# An antibody Fv against a phenylalanine-bearing loop of riboflavin kinase

A loop phenylalanine, reached by both antibody chains, is the most distinctive residue of this site on riboflavin kinase from a Candidatus Bathyarchaeota archaeon. All structures and binding changes described here are computed predictions, not experimental observations.

Target sequence: MAERAKTNLKNHDFLTVGNFEKLICVEGRVFSGSGEGAKFTGLPWFKRQIIEVFGFTPYPGTLNLKLDEEGKRLRRVLEVNPTVIASENGYCRGKCFKARLGFIDVVVIIPEVEGYPDDMLEVVAPVNLRESFGLKDGELVVLSIVLE

Starting Fv: VH: DVQLQESGPSLVKPSQTLSLTCSVTGDTKRVRAVSWIRKFPGNRLEYMGYVLKEELNSYNPSLKSRISITRDTSKNQYYLDLNSVTTEDTATYYCANVLLDYWGQGTLVTVSA VL: DIVLTQSPATLSVTPGNSVSLSCRASQSNVEYVHWYQQKSHESPRLLIKYARYRESGIPSRFRGRGRGTRFRLSINSVETEDFGMYFCQQFDSNQATFGGGTKLEIK

Co-folded model of the target and the binder:
Amino acid sequence: MAERAKTNLKNHDFLTVGNFEKLICVEGRVFSGSGEGAKFTGLPWFKRQIIEVFGFTPYPGTLNLKLDEEGKRLRRVLEVNPTVIASENGYCRGKCFKARLGFIDVVVIIPEVEGYPDDMLEVVAPVNLRESFGLKDGELVVLSIVLE
Amino acid sequence: DVQLQESGPSLVKPSQTLSLTCSVTGDTKRVRAVSWIRKFPGNRLEYMGYVLKEELNSYNPSLKSRISITRDTSKNQYYLDLNSVTTEDTATYYCANVLLDYWGQGTLVTVSA
Amino acid sequence: DIVLTQSPATLSVTPGNSVSLSCRASQSNVEYVHWYQQKSHESPRLLIKYARYRESGIPSRFRGRGRGTRFRLSINSVETEDFGMYFCQQFDSNQATFGGGTKLEIK
């Protein structure tokens, strides 16, 4: 099991969403990673859990985002209350968070694996985000991530 | 660089279907899906909708029963159909890259008897 | 539904002076707005994304700021080429919403 991350939550990090969920915004830059930390995104058990919990059929694969120091701090905030995807077939668990990129509902994933980088997030979406949005390495994206 | 260009009729009669084409040229890999937006007289902008893949699209609820957005990526063309138009559909119509970062030139469509 | 309210509707300015344009969201769940300029007989042009990041080629006299429900676009030392319409925009789930616009005109 991954160790519980230390939190440095500040009161003003949250956006109040009226009668909706609380959000935090995390900035990241697209990069071409190895993809090894999220290779289970193509497996049937992962697909079923994303459909059941988050309501969409995931495109197999992830958009990788590199975080700066503020992004790393906010990631530690997220890890306090994750939705955990139970592993099947010997794969590790993953911490998942409901989010939005632009108008597209997505899921942010932090695999529970030793050595997973602390400056990285992976994004699962119903489409290939790089191709559909024409994203290149180094390009800035902002995730609106739901807390709770 | 990439260019988007709207084409289609400038005059449509009430109850007909307005059909527009967005043609993408230049660095076409930068535009893989489009949004359609219209600007009414008086400078009000209205987002109409998008399509990313055949099964993932969204339309403005006010237009949902009348609108279709389709694409042919082999031709780098994207299409807007708006059925049963009225004079209130008179506007300048734009296509844009799906996240609204590049816009076409716009085409004025007048709906008039 | 989210409504973006821009004020003032019209802003008259002498070139060389500085201005600030306002965009207010009806709900506090708005994270960012994007700012567009539309000059006469032109299509909209993205100026600022995510409230504060200038697009490539946008002069540094354009600056965006804001968070929550209140956003501003500042133009330092307005130039004659800056006159036209300015719109704020945000994405919501499967939608985009635009403000009503501010017309920047010569005084």
């Amino acid at each position: 099991m991954a160790e519980r991350a230390k939190t440095n939550l500040k009161n003003h990090d949250f956006l109040t969403v009226g009668n909706f969920e609380k959000l935090i915004c995390v900035e990241g830059r697209v990069f071409s990673g190895s993809g090894e930390g999220a290779k289970f995104t193509g497996l049937p058990w992962f697909k079923r859990q994303i459909i059941e919990v988050f309501g969409f059929t995931p495109y197999p694969g992830t958009l990788n985002l590199k975080l700066d120091e503020e992004g790393k701090r906010l990631r530690r905030v997220l890890e306090v209350n994750p939705t955990v995807i139970a592993s099947e077939n010997g794969y590790c668990r993953g911490k998942c968070f409901k989010a939005r990129l632009g108008f597209i509902d997505v899921v942010v994933i932090i695999p529970e694996v030793e050595g997973y980088p602390d400056d990285m997030l992976e994004v699962v979406a119903p489409v290939n985000l790089r191709e559909s949005f024409g994203l290149k390495d180094g390009e800035l994206v902002v995730l609106s991530i739901v807390l709770e | 660089d990439v260019q988007l260009q709207e084409s289609g009729p400038s005059l449509v009669k009430p109850s007909q279907t307005l059909s527009l084409t967005c043609s993408v040229t230049g660095d076409t890999k930068r535009v893989r899906a489009v949004s359609w937006i219209r600007k009414f007289p008086g400078n009000r902008l209205e987002y109409m909708g998008y399509v990313l893949k055949e099964e993932l699209n969204s339309y403005n609820p006010s237009l949902k029963s009348r609108i279709s957005i389709t694409r042919d990526t082999s031709k780098n063309q994207y299409y807007l159909d708006l059925n049963s138009v009225t004079t209130e559909d008179t506007a300048t119509y734009y296509c844009a890259n799906v996240l609204l970062d590049y816009w076409g030139q716009g085409t004025l469509v007048t709906v008039s008897a | 539904d989210i409504v973006l309210t821009q004020s003032p509707a019209t802003l008259s300015v002498t070139p060389g002076n500085s201005v600030s344009l306002s965009c207010r969201a009806s709900q506090s769940n708005v994270e960012y707005v994007h700012w567009y300029q539309q000059k006469s007989h032109e299509s909209p042009r993205l100026l600022i994304k995510y409230a504060r990041y200038r697009e490539s080629g946008i002069p540094s006299r354009f600056r965006g700021r804001g968070r929550g429900t209140r956003f501003r676009l500042s133009i330092n030392s307005v130039e004659t080429e800056d006159f036209g319409m300015y719109f704020c925009q945000q994405f919501d789930s499967n939608q985009a919403t635009f403000g009503g616009g501010t017309k920047l005109e010569i005084k």

Numbering is sequential along each chain and follows no antibody scheme. Binder residues are labelled heavy or light.

At the start, that phenylalanine, target Phe103, lies among heavy Tyr50, Val98 and Leu99 and light Phe91. The heavy chain also covers the target's short helix at Glu131 to Phe133, while the light chain rests on strands bearing target Cys25, Glu27 and Leu140 to Val142. Each step mutates the working design, the best so far, and is compared with it.

## Step 1: light N29G, Y50F and F91A

These mutations are predicted to be strongly deleterious. Beforehand, light Asn29 meets target Val17, light Tyr50 covers target Leu140 to Val142, and light Phe91 meets target Gly102 and Phe103. The variant cannot be placed reliably, so lost packing is only a plausible cause.

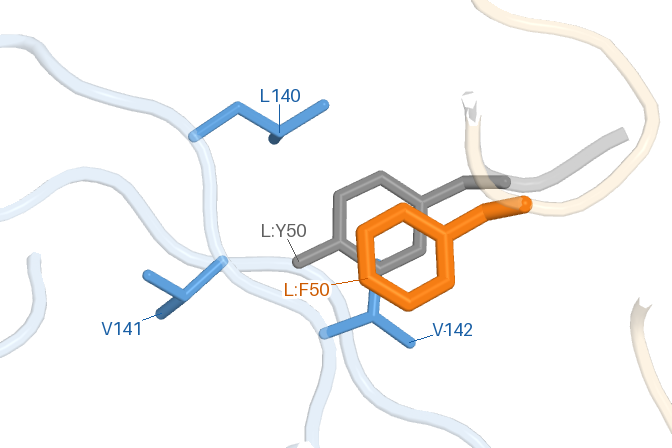
Light Y50F is overlaid on the earlier pose beside target Leu140, Val141 and Val142, with the old side chain gray, the new one orange and target residues blue. These views use one predicted model apiece and draw its polar contacts as dashes; the discussion ignores those that don't recur across predictions.

## Step 2: heavy D101E and light D92Y

The pair is predicted to be neutral and is not kept. Heavy 101 makes no lasting contact either way, and light Tyr92 gives up only a faint touch on target Arg100 and Phe103. Some packing on target Phe103 and Cys25 is lost elsewhere without evident cost.

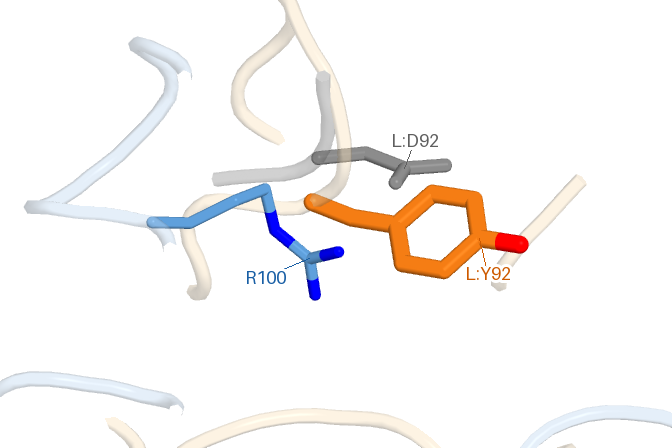
Light D92Y is shown with target Arg100.

## Step 3: heavy V98E and light F91A

The predicted effect is strongly deleterious. Heavy Val98 originally sits against target Phe103 and Phe133, and light Phe91 against target Gly102 and Phe103. No dependable pose emerges for the variant. Adding charge to this hydrophobic patch while removing a ring probably disrupts it, though the effects cannot be separated.

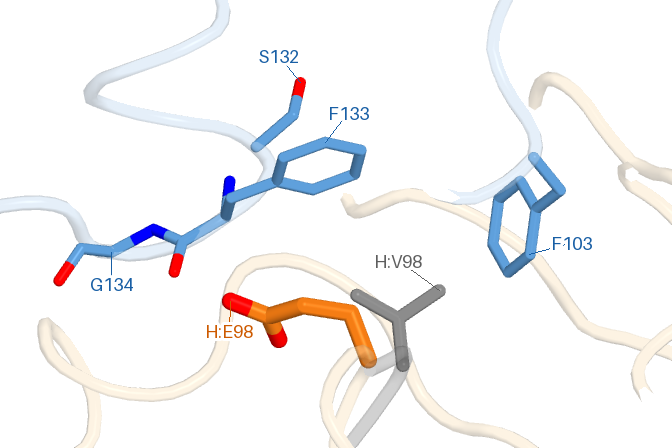
Heavy V98E is overlaid on the earlier pose near target Phe103 and Phe133.

## Step 4: light E31K, Y50I and F91Y

This combination is also predicted to be strongly deleterious. Light Lys31 loses the glutamate's salt bridge to target Arg100 and its packing on target Leu15, Leu23 and Ser144, keeping only Cys25. Light Ile50 and Tyr91 retain their predecessors' partners. Charge reversal near an arginine is the visible suspect, but the other mutations may contribute.

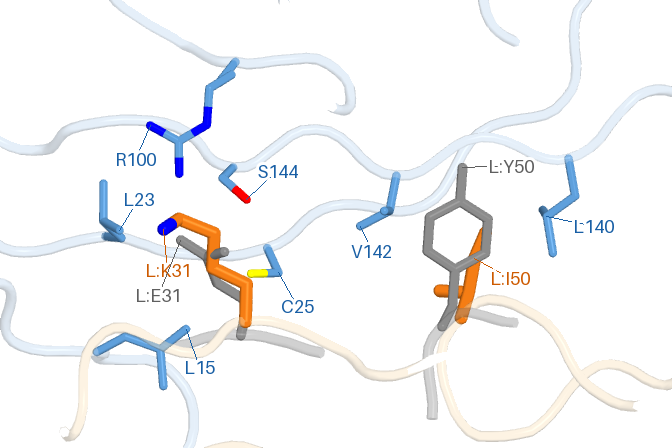
Light E31K and Y50I appear with target Cys25, Arg100, Leu140 and Val142.

## Step 5: heavy Y50F, light Y53I and F91M

Together these are predicted to be deleterious. Heavy Phe50 still meets target Phe103. Light Ile53 preserves packing but cannot form the tyrosine's hydrogen bond to target Glu27, and light Met91 loses target Gly102. Either loss could matter, as could reduced packing elsewhere.

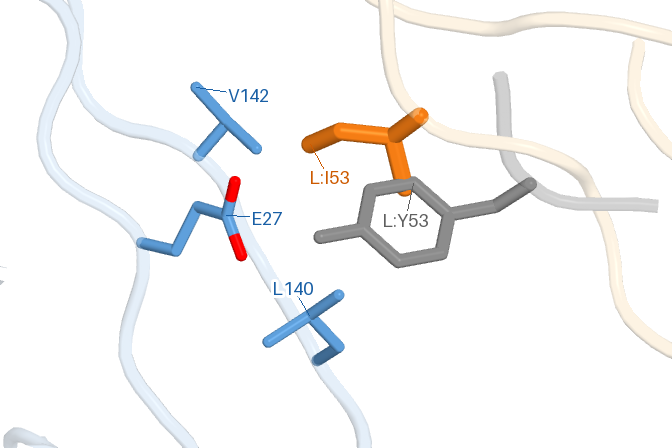
Light Y53I is shown with target Glu27, Leu140 and Val142.

## Step 6: heavy K53P and light N94Y

This pair is predicted to be beneficial, and both mutations enter the working design. Where heavy Lys53 met target Val127, the proline rests on target Glu131 and Ser132, and heavy Glu54 takes over Val127. Light Tyr94 loses a backbone hydrogen bond with target Phe103 and merely grazes target Phe14. Proline may hold its loop in a shape that suits the helix, but neither mutation is tested alone.

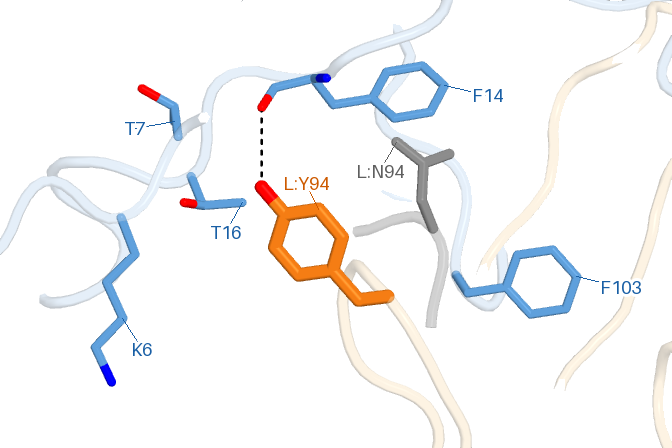
Light N94Y is shown with target Phe14, Thr16 and Phe103.

## Step 7: heavy L52N and L56G

The two mutations are predicted to be deleterious. Heavy Asn52 keeps the contact with target Val127, whereas heavy Gly56 gives up the leucine's packing on target Phe14 and Val127. Reduced hydrophobic cover and a more flexible loop may outweigh the contacts gained elsewhere.

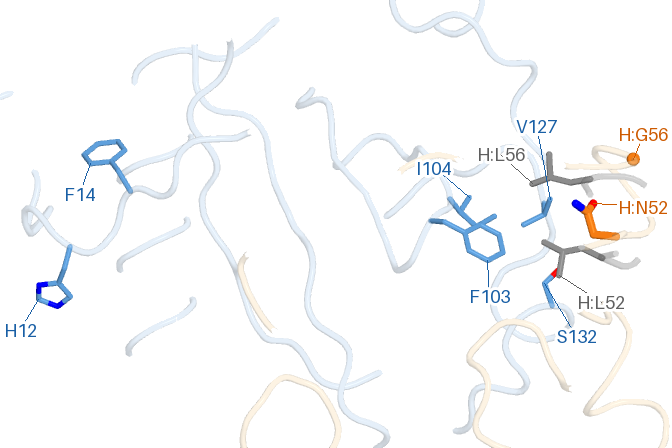
Heavy L52N and L56G appear with target Phe14, Val127 and Ser132.

## Step 8: heavy L99W, light E31H and S93D

A deleterious effect is predicted. Heavy Trp99 reaches beyond target Phe133 to Leu101, Gly102 and Leu135, and hydrogen-bonds to the Phe133 backbone. However, light His31 loses the salt bridge to target Arg100 and a hydrogen bond to target Ser144, while light 93 stays marginal. The pose moves, perhaps to accommodate the larger ring, so extra local contact need not mean a better overall fit.

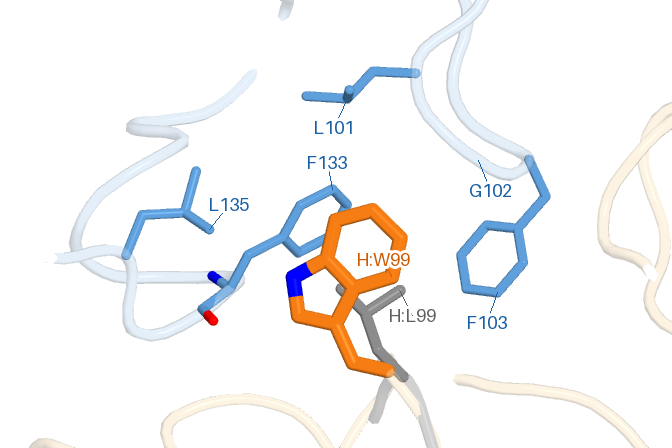
Heavy L99W is shown among target Leu101, Gly102, Phe103, Phe133 and Leu135.

## Step 9: heavy R30W and L56Y, light E31L

This set is predicted to be beneficial, and all three mutations are carried forward. Heavy Trp30 lies against target Gly134 and Lys136, surrendering the arginine's hydrogen bond to Gly134 and salt bridge to target Glu139. Heavy Tyr56 leaves target Phe14 and spreads over Ile104, Pro126 and Val127.

Light Leu31 drops the polar bonds to target Arg100 and Ser144 and sits on target Leu23 and Cys25. Better nonpolar packing plausibly repays the lost salt bridges, which often contribute little when exposed to water. The credit belongs to the set.

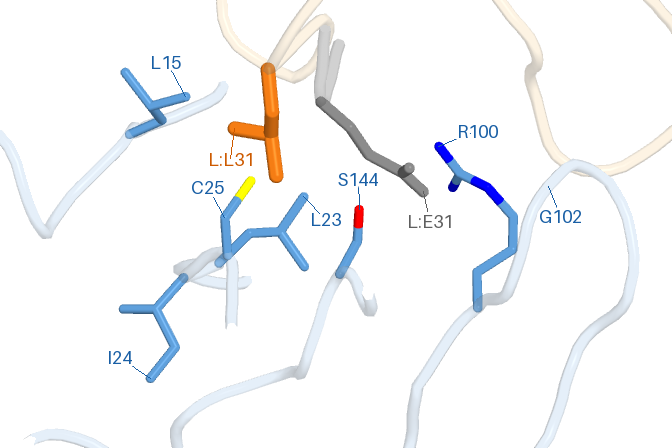
Light E31L is shown with target Leu23, Cys25, Arg100 and Ser144.

## Step 10: heavy R32K and light D92Y

The outcome is predicted to be neutral, leaving the working design unchanged. Heavy Lys32 stays against target Glu131 but loses the salt bridge. Light 92, previously marginal, now meets target Leu23 and Arg100, and its backbone bonds to Arg100 as that of light Phe91 lets go. Gains and losses may cancel.

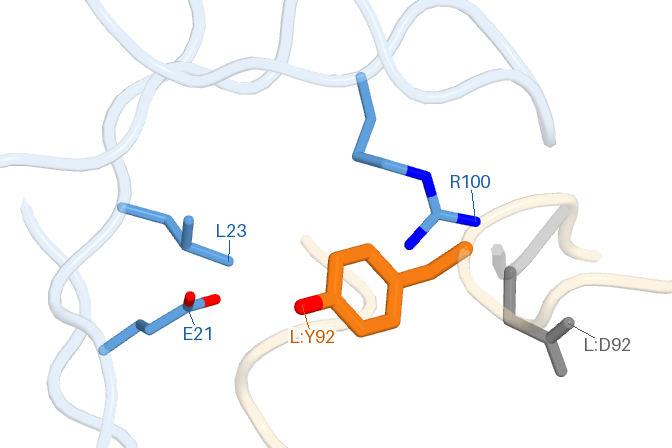
Light D92Y appears with target Glu21, Leu23 and Arg100.

## Step 11: heavy K29D and W30R, light D92Y

These too are predicted to be neutral and are not adopted. In an altered pose, heavy Arg30 recovers its bonds to target Gly134 and Glu139 but sits near the like charge of target Lys136. Heavy Asp29 only brushes the target, and light Tyr92 meets target Leu15 and Leu23. Tryptophan thus seems dispensable at heavy 30, unless the accompanying mutations compensate.

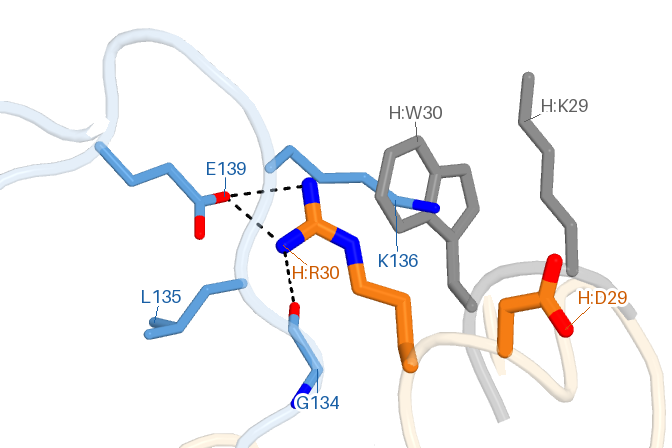
Heavy W30R and K29D are shown with target Gly134, Lys136 and Glu139.

## Step 12: light Y53S and F91L

This pair is predicted to be strongly deleterious. Light Ser53 loses target Glu27 and scarcely reaches target Leu140. Light Leu91 keeps target Phe103 but loses Gly102 and the backbone hydrogen bond to target Arg100. The binder repositions, suggesting that one or both rings help seat the light chain.

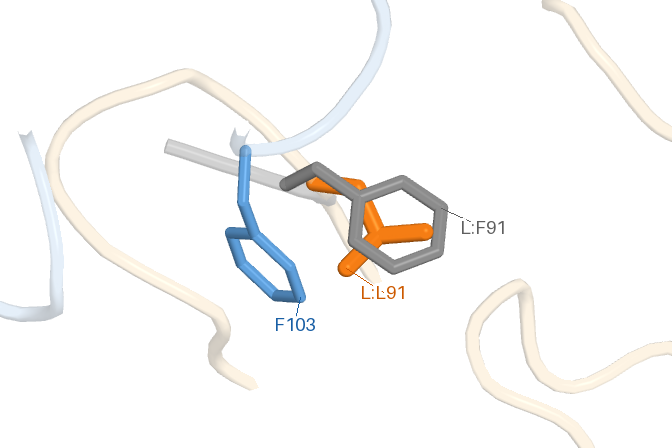
Light F91L is shown beside target Phe103, with the old binder overlaid on the new pose.

## Step 13: light L31V, Y32T and D92T

The prediction for these mutations is deleterious. Light Val31 no longer reaches target Leu23, and light Thr32 loses the tyrosine's hold on target Cys25 and Val142. Light 92 remains peripheral, and the pose changes. The shorter side chains probably leave the target's strands poorly covered.

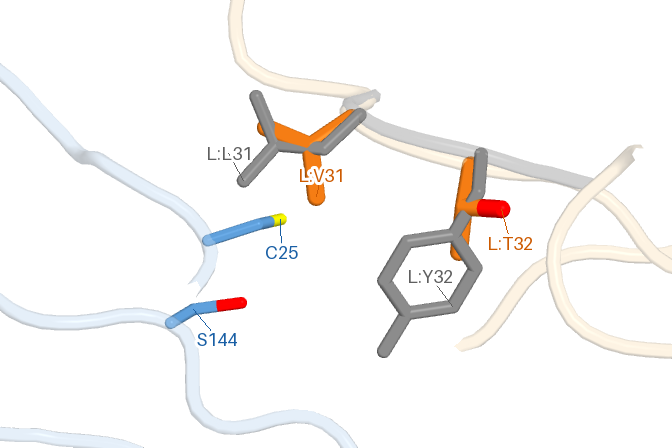
Light L31V and Y32T appear near target Cys25 and Ser144, with the old binder overlaid on the new pose.

## Step 14: heavy R32M and Y50L, light Y50L

A strongly deleterious result is predicted. Heavy Met32 cannot form the salt bridge to target Glu131, and light Leu50 loses target Val141, although heavy Leu50 still meets target Phe103. As the pose moves, light Phe91 loses target Phe103 and its bond to Arg100. The damage may therefore extend beyond the mutated positions.

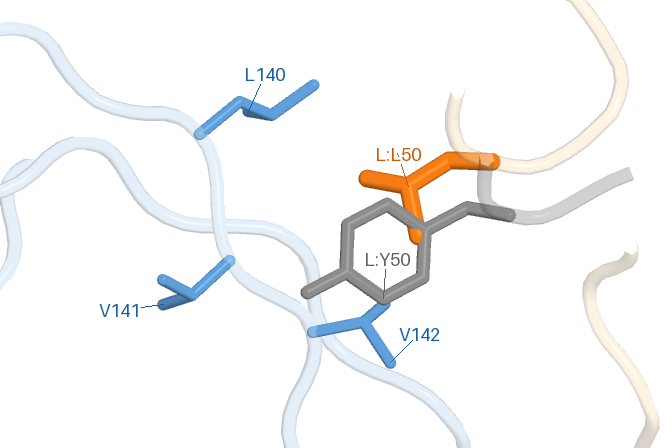
Light Y50L is shown with target Leu140, Val141 and Val142.

## Step 15: heavy T28V and light D92Y

The pair is predicted to be neutral and is not kept. Heavy 28 makes no stable contact in either form. In a shifted pose, light Tyr92 reaches target Leu23 and again replaces light Phe91 in bonding to target Arg100, apparently an even exchange.

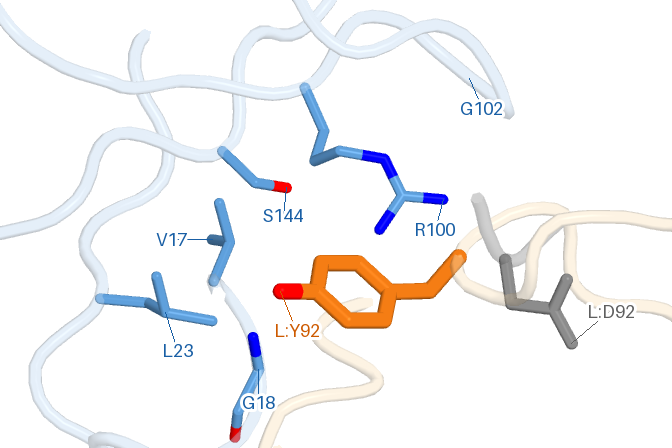
Light D92Y appears near target Leu23 and Arg100, with the old binder overlaid on the new pose.

## Step 16: heavy Y56L, light S28R and F91Y

This set is predicted to be deleterious. Heavy Leu56 loses target Ile104 and Pro126 and only skims Val127. Light Arg28 stays marginal, and light Tyr91 preserves the phenylalanine's contacts. Losing the ring at heavy 56 is the likeliest cause, consistent with step 9, though a cost from the other mutations remains possible.

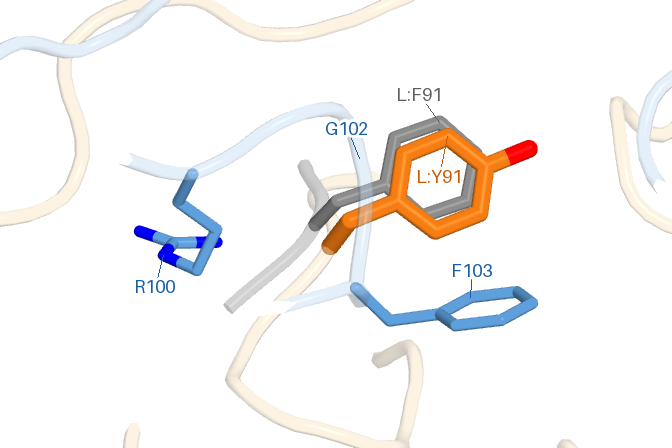
Light F91Y is shown with target Arg100, Gly102 and Phe103.

## The design with heavy R30W, K53P and L56Y, light E31L and N94Y

The best design is the working design from step 9, which includes the mutations of step 6. It is predicted to bind better than the starting Fv, and its interface is modelled with confidence.

Final Fv: VH: DVQLQESGPSLVKPSQTLSLTCSVTGDTKWVRAVSWIRKFPGNRLEYMGYVLPEEYNSYNPSLKSRISITRDTSKNQYYLDLNSVTTEDTATYYCANVLLDYWGQGTLVTVSA VL: DIVLTQSPATLSVTPGNSVSLSCRASQSNVLYVHWYQQKSHESPRLLIKYARYRESGIPSRFRGRGRGTRFRLSINSVETEDFGMYFCQQFDSYQATFGGGTKLEIK

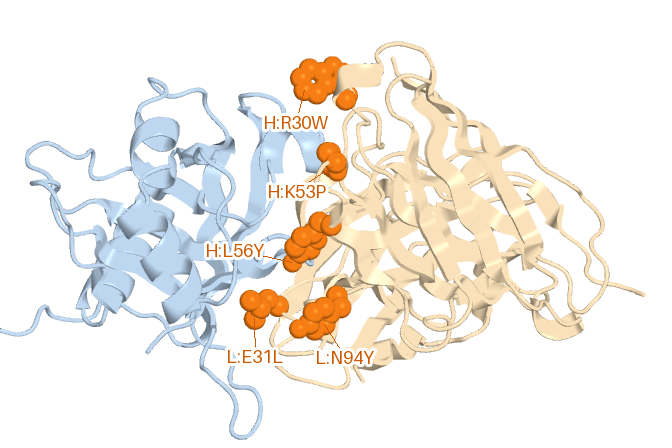
The whole final complex shows the target in pale blue and the binder in pale orange, with side chains that differ from the start as orange spheres.

## What this target wants from a binder

The predictions favor a hydrophobic centre, with heavy Tyr50, heavy Val98 and light Phe91 around target Phe103, and heavy Val98 and Leu99 on target Phe133. Every replacement of light Phe91, even by tyrosine, belongs to a deleterious set. Because mutations always come in groups, preferences at single positions are inferences.

Along the target's strands, the predictions favor leucine at light 31 and tyrosines at light 32, 50 and 53, the last hydrogen-bonding to target Glu27. On the other flank they favor proline at heavy 53 against the helix, and tyrosine at heavy 56 across target Ile104, Pro126 and Val127. The edges look more tolerant: heavy 30 accepts tryptophan or arginine, heavy 32 arginine or lysine, and light 92 aspartate or tyrosine.

The same predictions argue against charge at heavy 98, lysine or histidine at light 31 and, more tentatively, extra bulk at heavy 99. Above all, they disfavor exchanging the interface's aromatic rings for smaller side chains.